# Mutating an antibody Fv against ribosomal protein S16

The target was 30S ribosomal protein S16 from Fokinia, possibly just one domain of it: MSLKIRLARTRGKPFRIVAADVRAPRDGKFKYNLGYYNPVLNCEPSDKFKIDLEKAEFLISQGAQVSKRVAKLMSLCTEKNIIKR

The starting antibody Fv was: VH: DVQLQESGPSLVKPSQTLSLTCSVTGDSVRGYFWSWIRKFPGNRLEYMGYVFINGNTDYNPSLKSRISITRDTSKNQYYLDLNSVTTEDTATYYCANTLRGYWGQGTLVTVSA VL: DIVLTQSPATLSVTPGNSVSLSCRASQSVEAFLHWYQQKSHESPRLLIKAASILMSGIPSRFSGSGSGTDFTLSINSVETEDFGMYFCQQLFSDHETFGGGTKLEIK

This is the structural model for those sequences.
Amino acid sequence: MSLKIRLARTRGKPFRIVAADVRAPRDGKFKYNLGYYNPVLNCEPSDKFKIDLEKAEFLISQGAQVSKRVAKLMSLCTEKNIIKR
Amino acid sequence: DVQLQESGPSLVKPSQTLSLTCSVTGDSVRGYFWSWIRKFPGNRLEYMGYVFINGNTDYNPSLKSRISITRDTSKNQYYLDLNSVTTEDTATYYCANTLRGYWGQGTLVTVSA
Amino acid sequence: DIVLTQSPATLSVTPGNSVSLSCRASQSVEAFLHWYQQKSHESPRLLIKAASILMSGIPSRFSGSGSGTDFTLSINSVETEDFGMYFCQQLFSDHETFGGGTKLEIK
Repeated sequence: MSLKIRLARTRGKPFRIVAADVRAPRDGKFKYNLGYYNPVLNCEPSDKFKIDLEKAEFLISQGAQVSKRVAKLMSLCTEKNIIKR
Repeated sequence: DVQLQESGPSLVKPSQTLSLTCSVTGDSVRGYFWSWIRKFPGNRLEYMGYVFINGNTDYNPSLKSRISITRDTSKNQYYLDLNSVTTEDTATYYCANTLRGYWGQGTLVTVSA
Repeated sequence: DIVLTQSPATLSVTPGNSVSLSCRASQSVEAFLHWYQQKSHESPRLLIKAASILMSGIPSRFSGSGSGTDFTLSINSVETEDFGMYFCQQLFSDHETFGGGTKLEIK
């Protein structure tokens, strides 16, 4: 199974950051929820997105693909953007 | 602590290829986005392109097919080749990871006969 | 291409006064916008990442605001060390672009 880390949108909610099968539809099932991203801002940028960075990096090390949008969010992370376990 | 350092010739003749190397310490060029940017006389900055984690590239359309950005993960370096240069390519060239705000010191390359 | 328009092109200010620099994008870049300072013969220095995140080591008199298409860099009580060029950069699209810059100079 090939995973891709990407944004997934639901009605009326911010994007989820998910790991899903590469062939899954945009609104389809996913394997992992890695966080969220809200592109419409009236809040602190540190509140705009949260990501489980350690899990995301682990999945990539195991061969998961990553969308450019998620890779940009991962590159922009500060401590306040990281979900801690 | 991440450092980027450009190296290459400071003088290139018209019609030749400009080749630069960026040496990176403190982070891996296997990572996300590694860019080349140049600053022309008159303080205009121009994004030239980047290499992404899977080896894919994105180039500024104004440079058309004259540009090539490659990397060597074993040396932790990435490279710029700009073909068929003219005097209009005279600029200070920077390697950078712009999403994280890392920039090299810049190297002035003059194109003249 | 996403065009970034910075205004004004030149801003003359007496030290101690506050200023605002504008960057407008031709289409939404969400929050993927950086602000840089560049002094003569130096590399660009990242001041603000992602529209409003102040970088470590940058004085608190600098702040950034905006999202989408309209962005502002504010400098409260300009100091003599703040004079130089300021650039915005969008990192939303694959083809990243820079604004033309604003020169901040002593009045």

The site centered on the target helix running from K68 to L76, which mixes basic side chains (K68, R69, K72) with nonpolar ones (A71, L73, M74, L76). I60 and V66 lay on the VH side, and Y37, P45, K48 and F49 on the VL side. Binder residues carry a VH or VL label, unlabeled residues belong to the target, and numbering is sequential along each chain.

All structures and effects on binding were computed, with none measured. Each variant was built on the current lead, initially the starting Fv, and compared with it.

## The polar contacts at K68 and L76

The first variant combined VL K49W and VL D94A. The framework lysine had hydrogen-bonded to the L76 backbone, while the CDR-L3 aspartate had formed a salt bridge with K68. Predicted affinity fell sharply, and no reliable pose emerged. Alanine cannot pair with a charge, and tryptophan is a bulky substitute for a flexible hydrogen-bond donor, so either could have been responsible.

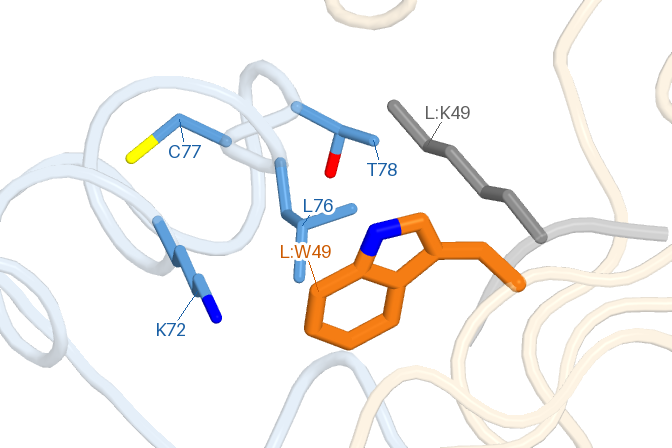
VL K49W overlaid on the lead's pose near K72, L76, C77 and T78, with the old side chain gray, the new one orange and target residues blue. Dashes in these pictures mark polar contacts in a single prediction; some don't hold up in repeat predictions, and the text doesn't count them.

In CDR-H2, VH Y50F and VH F52L replaced a tyrosine hydrogen-bonded to K68 and a phenylalanine resting against K68 and A71. The result was a large decrease in predicted affinity, again without a dependable pose. Removing both the hydroxyl and the neighboring ring may have left K68 poorly held.

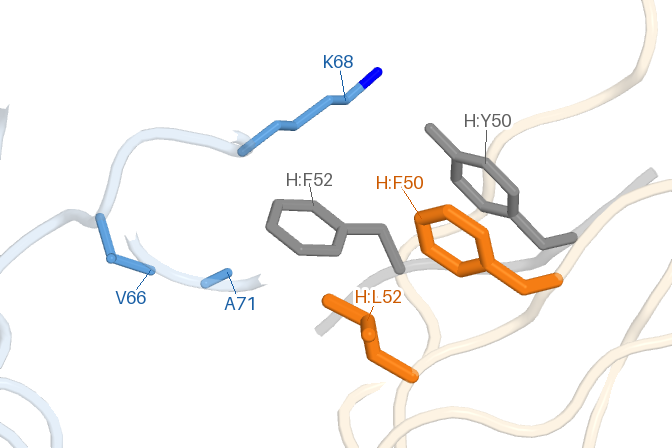
VH Y50F and VH F52L overlaid on the lead's pose beside V66, K68 and A71.

## The VH loops along the helix

VH Y32F and VH I53F came next. The CDR-H1 tyrosine had lain against A71 and M74, and the CDR-H2 isoleucine against V66. Predicted affinity rose, and this variant became the current lead. VH F32 kept the old contacts and added V66, while VH F53 reached I60 as well as V66. Phenyl rings plausibly suited this nonpolar patch, though their separate contributions were unresolved.

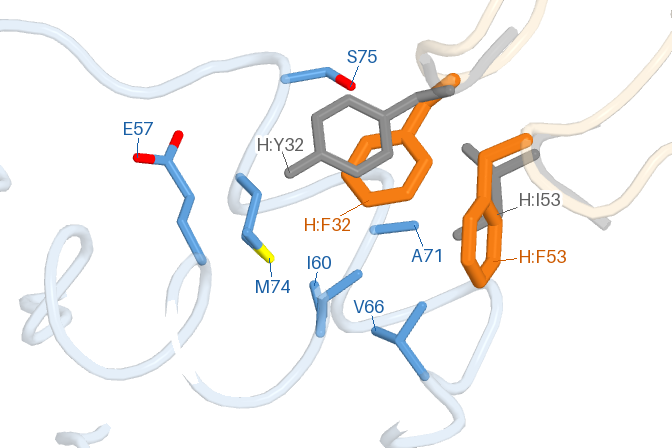
VH Y32F and VH I53F among E57, I60, V66, A71, M74 and S75.

VH L99W enlarged a CDR-H3 leucine that packed against K72, S75 and L76, and VL S93Q lengthened a serine that only grazed K72 in this lead. Predicted affinity decreased steeply. Both new residues kept the same partners, and VL D94 gained a salt bridge to K72. However, VL L91 lost its backbone hydrogen bond to K72, VH F33 left K68 and VH R100 left S75. The added bulk may have disturbed the fit around K72.

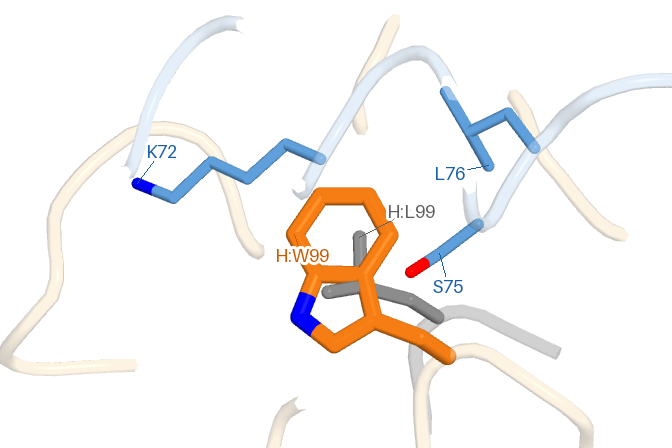
VH L99W against K72, S75 and L76.

A conservative pair, VH F52Y and VL D94E, altered the ring against K68 and A71 and the acid paired with K68. Predicted affinity fell. Both replacements preserved those interactions, and the only loss was VH F33 packing on K68. The contacts explained little, although the space around this lysine may be sensitive to small additions.

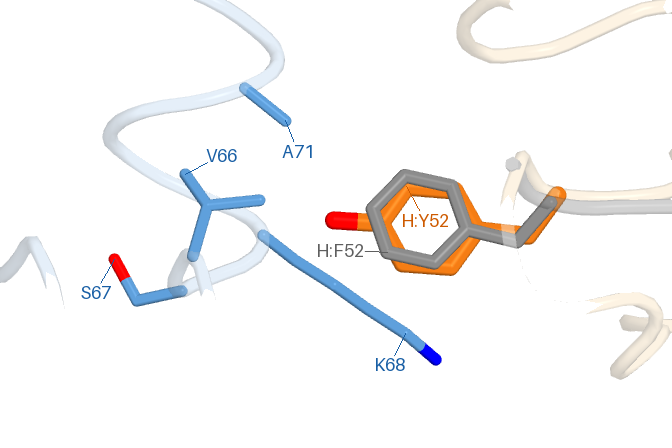
VH F52Y beside V66, S67, K68 and A71.

VH Y50F was then paired with VH F52T, again changing the hydrogen-bond partner of K68 and the ring against K68 and A71. There was a decrease in predicted affinity. Neither new residue held a consistent target contact, and VH F33 also came away from K68. Threonine was probably too short to replace the ring, and phenylalanine had no hydroxyl to offer.

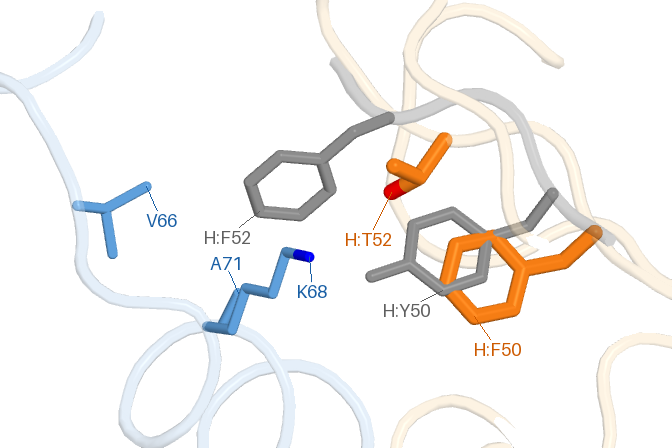
VH Y50F and VH F52T near V66, K68 and A71.

VH F32H changed the ring covering V66, A71 and M74. With it came VL F92T, at a CDR-L3 residue that packed on R69 and hydrogen-bonded to K72 through its backbone. Predicted affinity fell a long way. The histidine traded its nonpolar contacts for a hydrogen bond to S75, and the threonine merely brushed K72. VH Y50 lost its bond to K68, and VH F33 its packing there. A new polar contact apparently could not offset these losses.

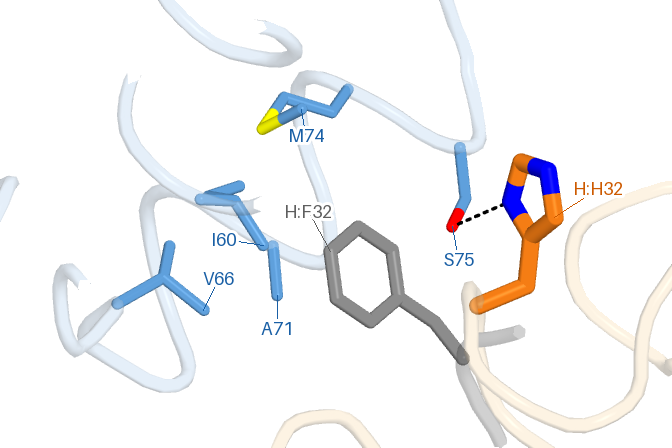
VH F32H with I60, V66, A71, M74 and S75.

VH D58N, on its own, neutralized a CDR-H2 aspartate that had no steady partner on the target. Predicted affinity was essentially unchanged, so the lead was retained. The asparagine made only glancing contact with K68, suggesting that the charge at this peripheral position mattered little.

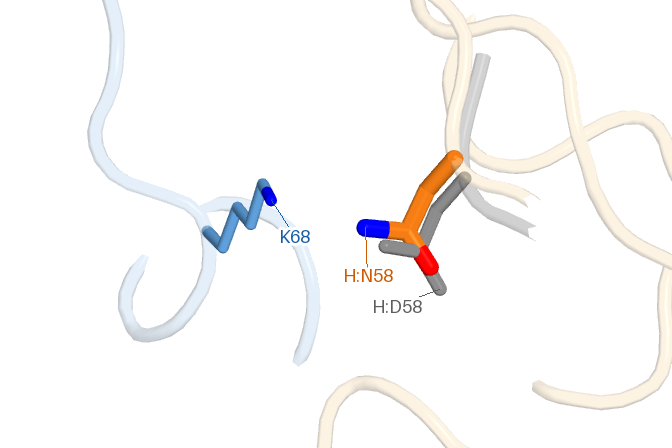
VH D58N near K68.

## CDR-H3 and the end of the helix

VH L99W returned alongside VH R100Y. The leucine had touched K72, S75 and L76, and the arginine S75. This time predicted affinity held about level, and the lead stayed. Both aromatics kept those partners. VH R30 gained a salt bridge to E57 and VH F32 reached I60, but VL E30 lost P39 and a salt bridge to R69, and VL F32 lost Y37. Gains on one side may have canceled losses on the other. Tryptophan was therefore tolerable here, which cast suspicion on VL S93Q, or that particular pairing, for the earlier drop.

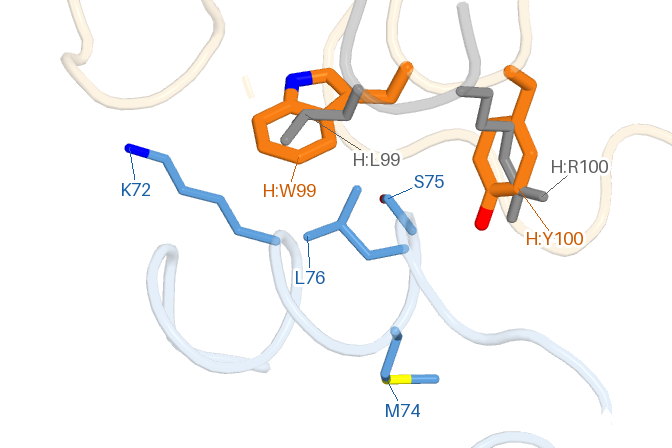
VH L99W and VH R100Y along K72, M74, S75 and L76.

The single mutation VH R100L replaced the arginine lying against S75. Predicted affinity increased, making this the current lead. The leucine still packed on S75, while VH L99 gave up that contact. Farther off, VH R30 packed on L53, formed a salt bridge with E57 and hydrogen-bonded to the M74 backbone. A compact, uncharged side chain may have sat more comfortably beside the basic helix and let CDR-H1 settle closer.

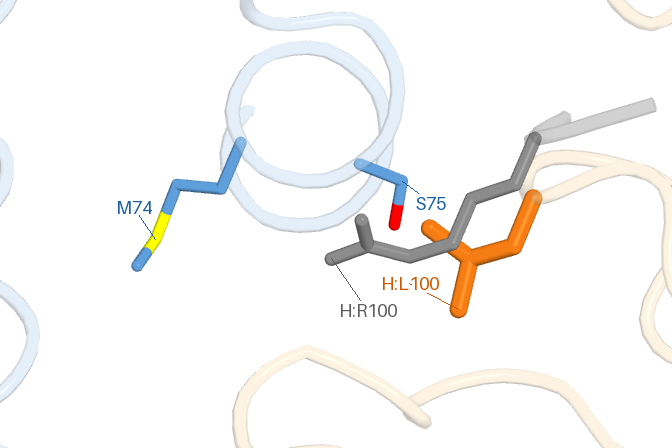
VH R100L beside M74 and S75.

## The aromatic rings around the helix

VL F32V shrank a CDR-L1 ring that packed on Y37, L73 and L76. VL L91D added a charge to a residue whose backbone hydrogen-bonded to K72. A large fall in predicted affinity followed. The backbone bond survived, but the aspartate formed no salt bridge and the valine made no lasting contact. VL A31 also left K48, and VH F53 left I60. Lost nonpolar packing was a likely cost, and the new charge may have added to it.

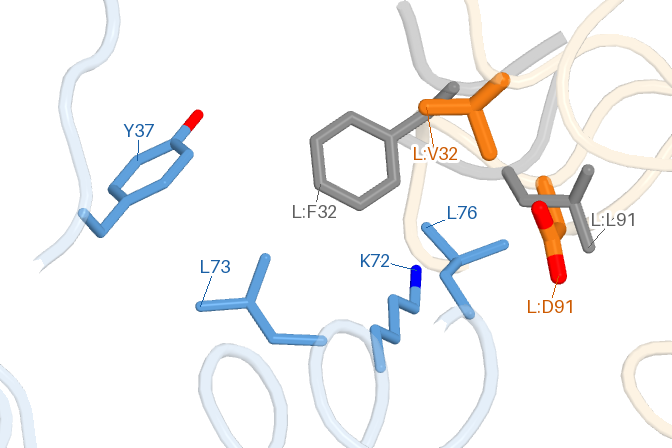
VL F32V and VL L91D near Y37, K72, L73 and L76.

VH F32L replaced the ring that by now spanned I60, V66, A71 and M74, while VL L91N revisited the residue backbone-bonded to K72. Predicted affinity dropped heavily. That bond again persisted, but the leucine reached only A71 and M74, and VH R30 lost its hold on M74. Leucine seemed too small for the patch. Since both polar replacements of VL L91 came in poorer variants, that side chain may also have had a structural role.

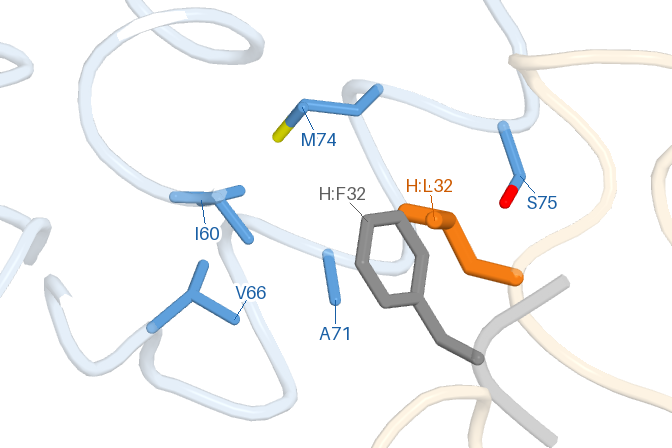
VH F32L facing I60, V66, A71, M74 and S75.

## CDR-H2 and CDR-L3 at the basic residues

VH Y50F was next combined with VH F52V. The tyrosine had both hydrogen-bonded to and packed on K68, and the phenylalanine had covered K68 and A71. Predicted affinity decreased greatly, and the complex could not be placed with confidence. The result echoed the leucine and threonine versions, but all included VH Y50F, so loss of the hydroxyl could not be separated from loss of the ring.

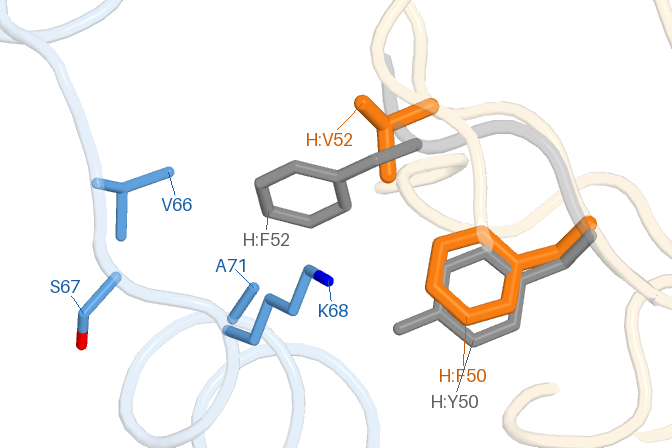
VH Y50F and VH F52V overlaid on the lead's pose near V66, S67, K68 and A71.

VH Y50K and VL F92K put lysines in place of the tyrosine holding K68 and the phenylalanine backbone-bonded to K72. Predicted affinity fell severely, with no trustworthy pose to inspect. Repulsion was a reasonable inference, since both charges were introduced near K68, R69 and K72.

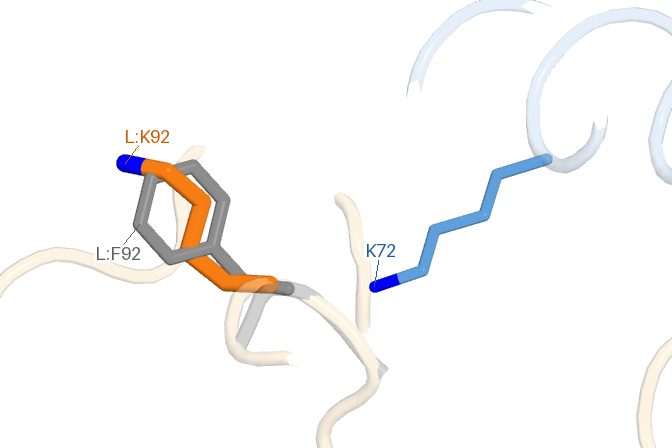
VL F92K overlaid on the lead's pose next to K72.

## The two flanks of the site

VH F53Y added a hydroxyl to the ring on I60 and V66, and VL A31F enlarged a CDR-L1 alanine that touched only K48. Predicted affinity rose, and both mutations were carried into the new lead. VH Y53 gave up I60 but stayed on V66 and hydrogen-bonded to its backbone. VL F31 spread across Y37, P45, K48, F49 and L73. Nearby, VL F32 and VL F92 packed on R69, the latter adding a backbone hydrogen bond. Filling a largely nonpolar hollow probably helped, although the new VH bond could share the credit.

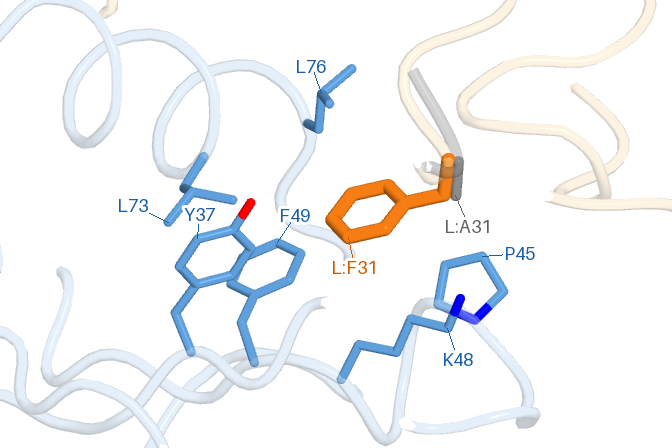
VL A31F among Y37, P45, K48, F49, L73 and L76.

VL F31W enlarged the ring in that hollow further, and VL E30Q neutralized a glutamate that hydrogen-bonded to Y37 and packed on P39. Predicted affinity barely moved, and neither mutation was kept. The tryptophan added L76 and a hydrogen bond to Y37, but the glutamine only skimmed Y37 and P39. VL F32 lost R69 and L73, and VL F92 its backbone bond to R69. The bigger ring seemed to gain about as much as its neighbors surrendered.

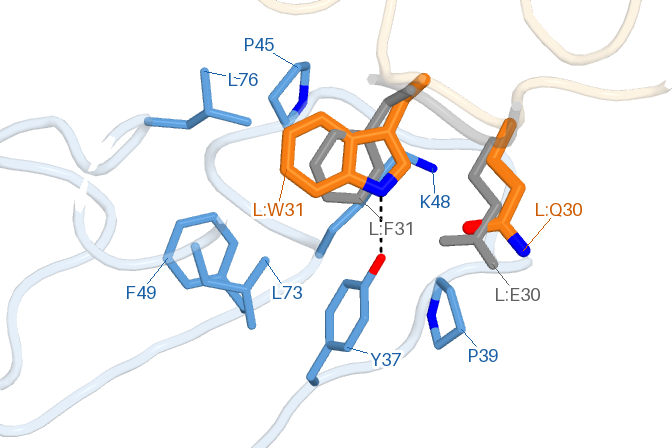
VL E30Q and VL F31W with Y37, P39, P45, K48, F49, L73 and L76.

## The residues facing K68 and R69

VH F52E put an acid in place of the ring on K68 and A71. VL F92W enlarged the residue that packed on R69 and made backbone hydrogen bonds to R69 and K72. Predicted affinity decreased. The tryptophan kept those interactions, whereas the glutamate scarcely met K68 and formed no salt bridge. CDR-H1 picked up N81 and I83, but VH R30 lost L53, E57 and its bond to M74. An opposite charge appeared to be a poor substitute for ring packing, though the tryptophan may have contributed.

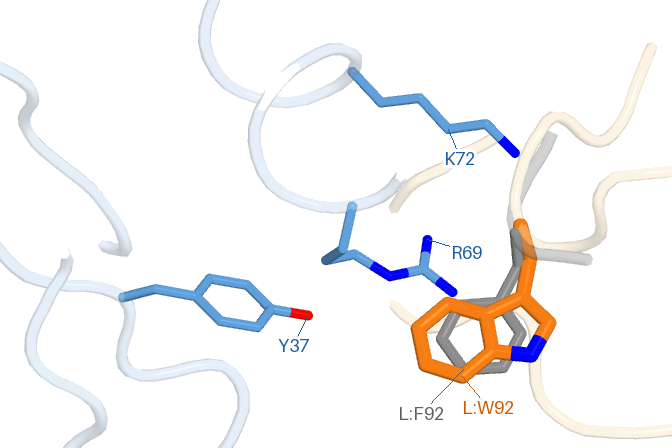
VL F92W beside Y37, R69 and K72.

VL F92Q, made alone, replaced the same ring on R69, whose backbone bonded to R69 and K72. No appreciable change in predicted affinity resulted, and the lead stood. Glutamine kept the backbone bonds and exchanged packing for a side-chain hydrogen bond to R69. The position evidently did not require an aromatic residue.

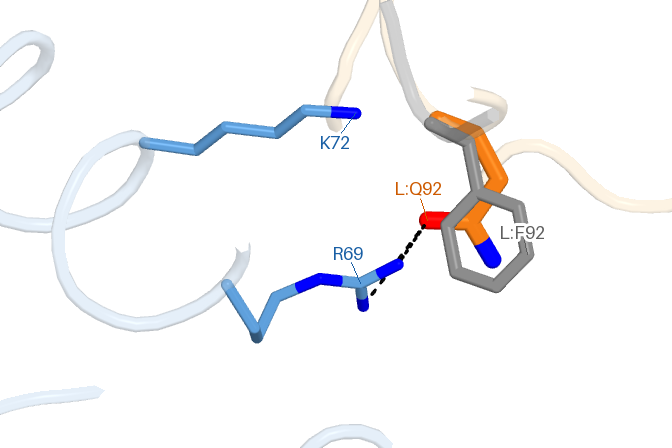
VL F92Q with R69 and K72.

## What the target wants

The best design carried VH Y32F, VH I53Y, VH R100L and VL A31F. Its modeled interface was confident, and its predicted affinity was far above that of the starting Fv.

Its sequence was: VH: DVQLQESGPSLVKPSQTLSLTCSVTGDSVRGFFWSWIRKFPGNRLEYMGYVFYNGNTDYNPSLKSRISITRDTSKNQYYLDLNSVTTEDTATYYCANTLLGYWGQGTLVTVSA VL: DIVLTQSPATLSVTPGNSVSLSCRASQSVEFFLHWYQQKSHESPRLLIKAASILMSGIPSRFSGSGSGTDFTLSINSVETEDFGMYFCQQLFSDHETFGGGTKLEIK

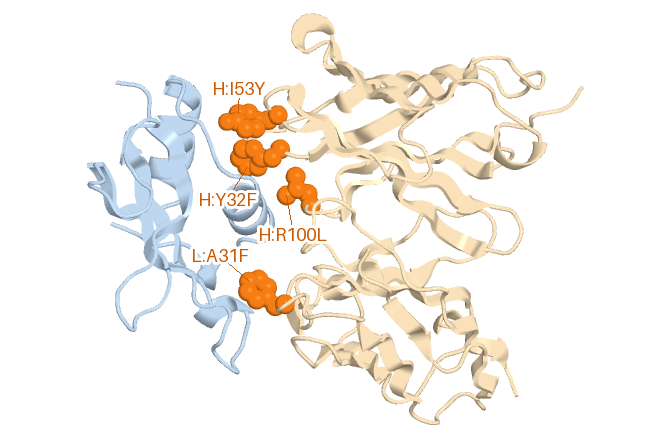
The final complex, with the target pale blue, the binder pale orange and side chains differing from the start as orange spheres.

The predictions favored aromatic rings on both flanks of the helix. Phenylalanine at VH 32 covered I60, V66, A71 and M74, with tyrosine at VH 53 against V66. Phenylalanines at VL 31 and VL 32 covered the Y37–F49 hollow, L73 and L76. At VH 100, beside S75, leucine was preferred to arginine.

In the center, they favored keeping VH Y50, VH F52 and VL D94 around K68, along with VL K49 at the L76 backbone. K72 was held by the backbone of VL 91–93, where neutral glutamine served as well as phenylalanine at VL 92.

The changes to avoid were shrinking the rings at VH 32, VH 52 or VL 32, removing the VH Y50 hydroxyl, making VL 91 polar and placing lysines opposite the basic helix. Each of these came paired with another mutation, so the warnings remain inferences. Extra bulk from tryptophan brought no predicted gain in any variant that contained it.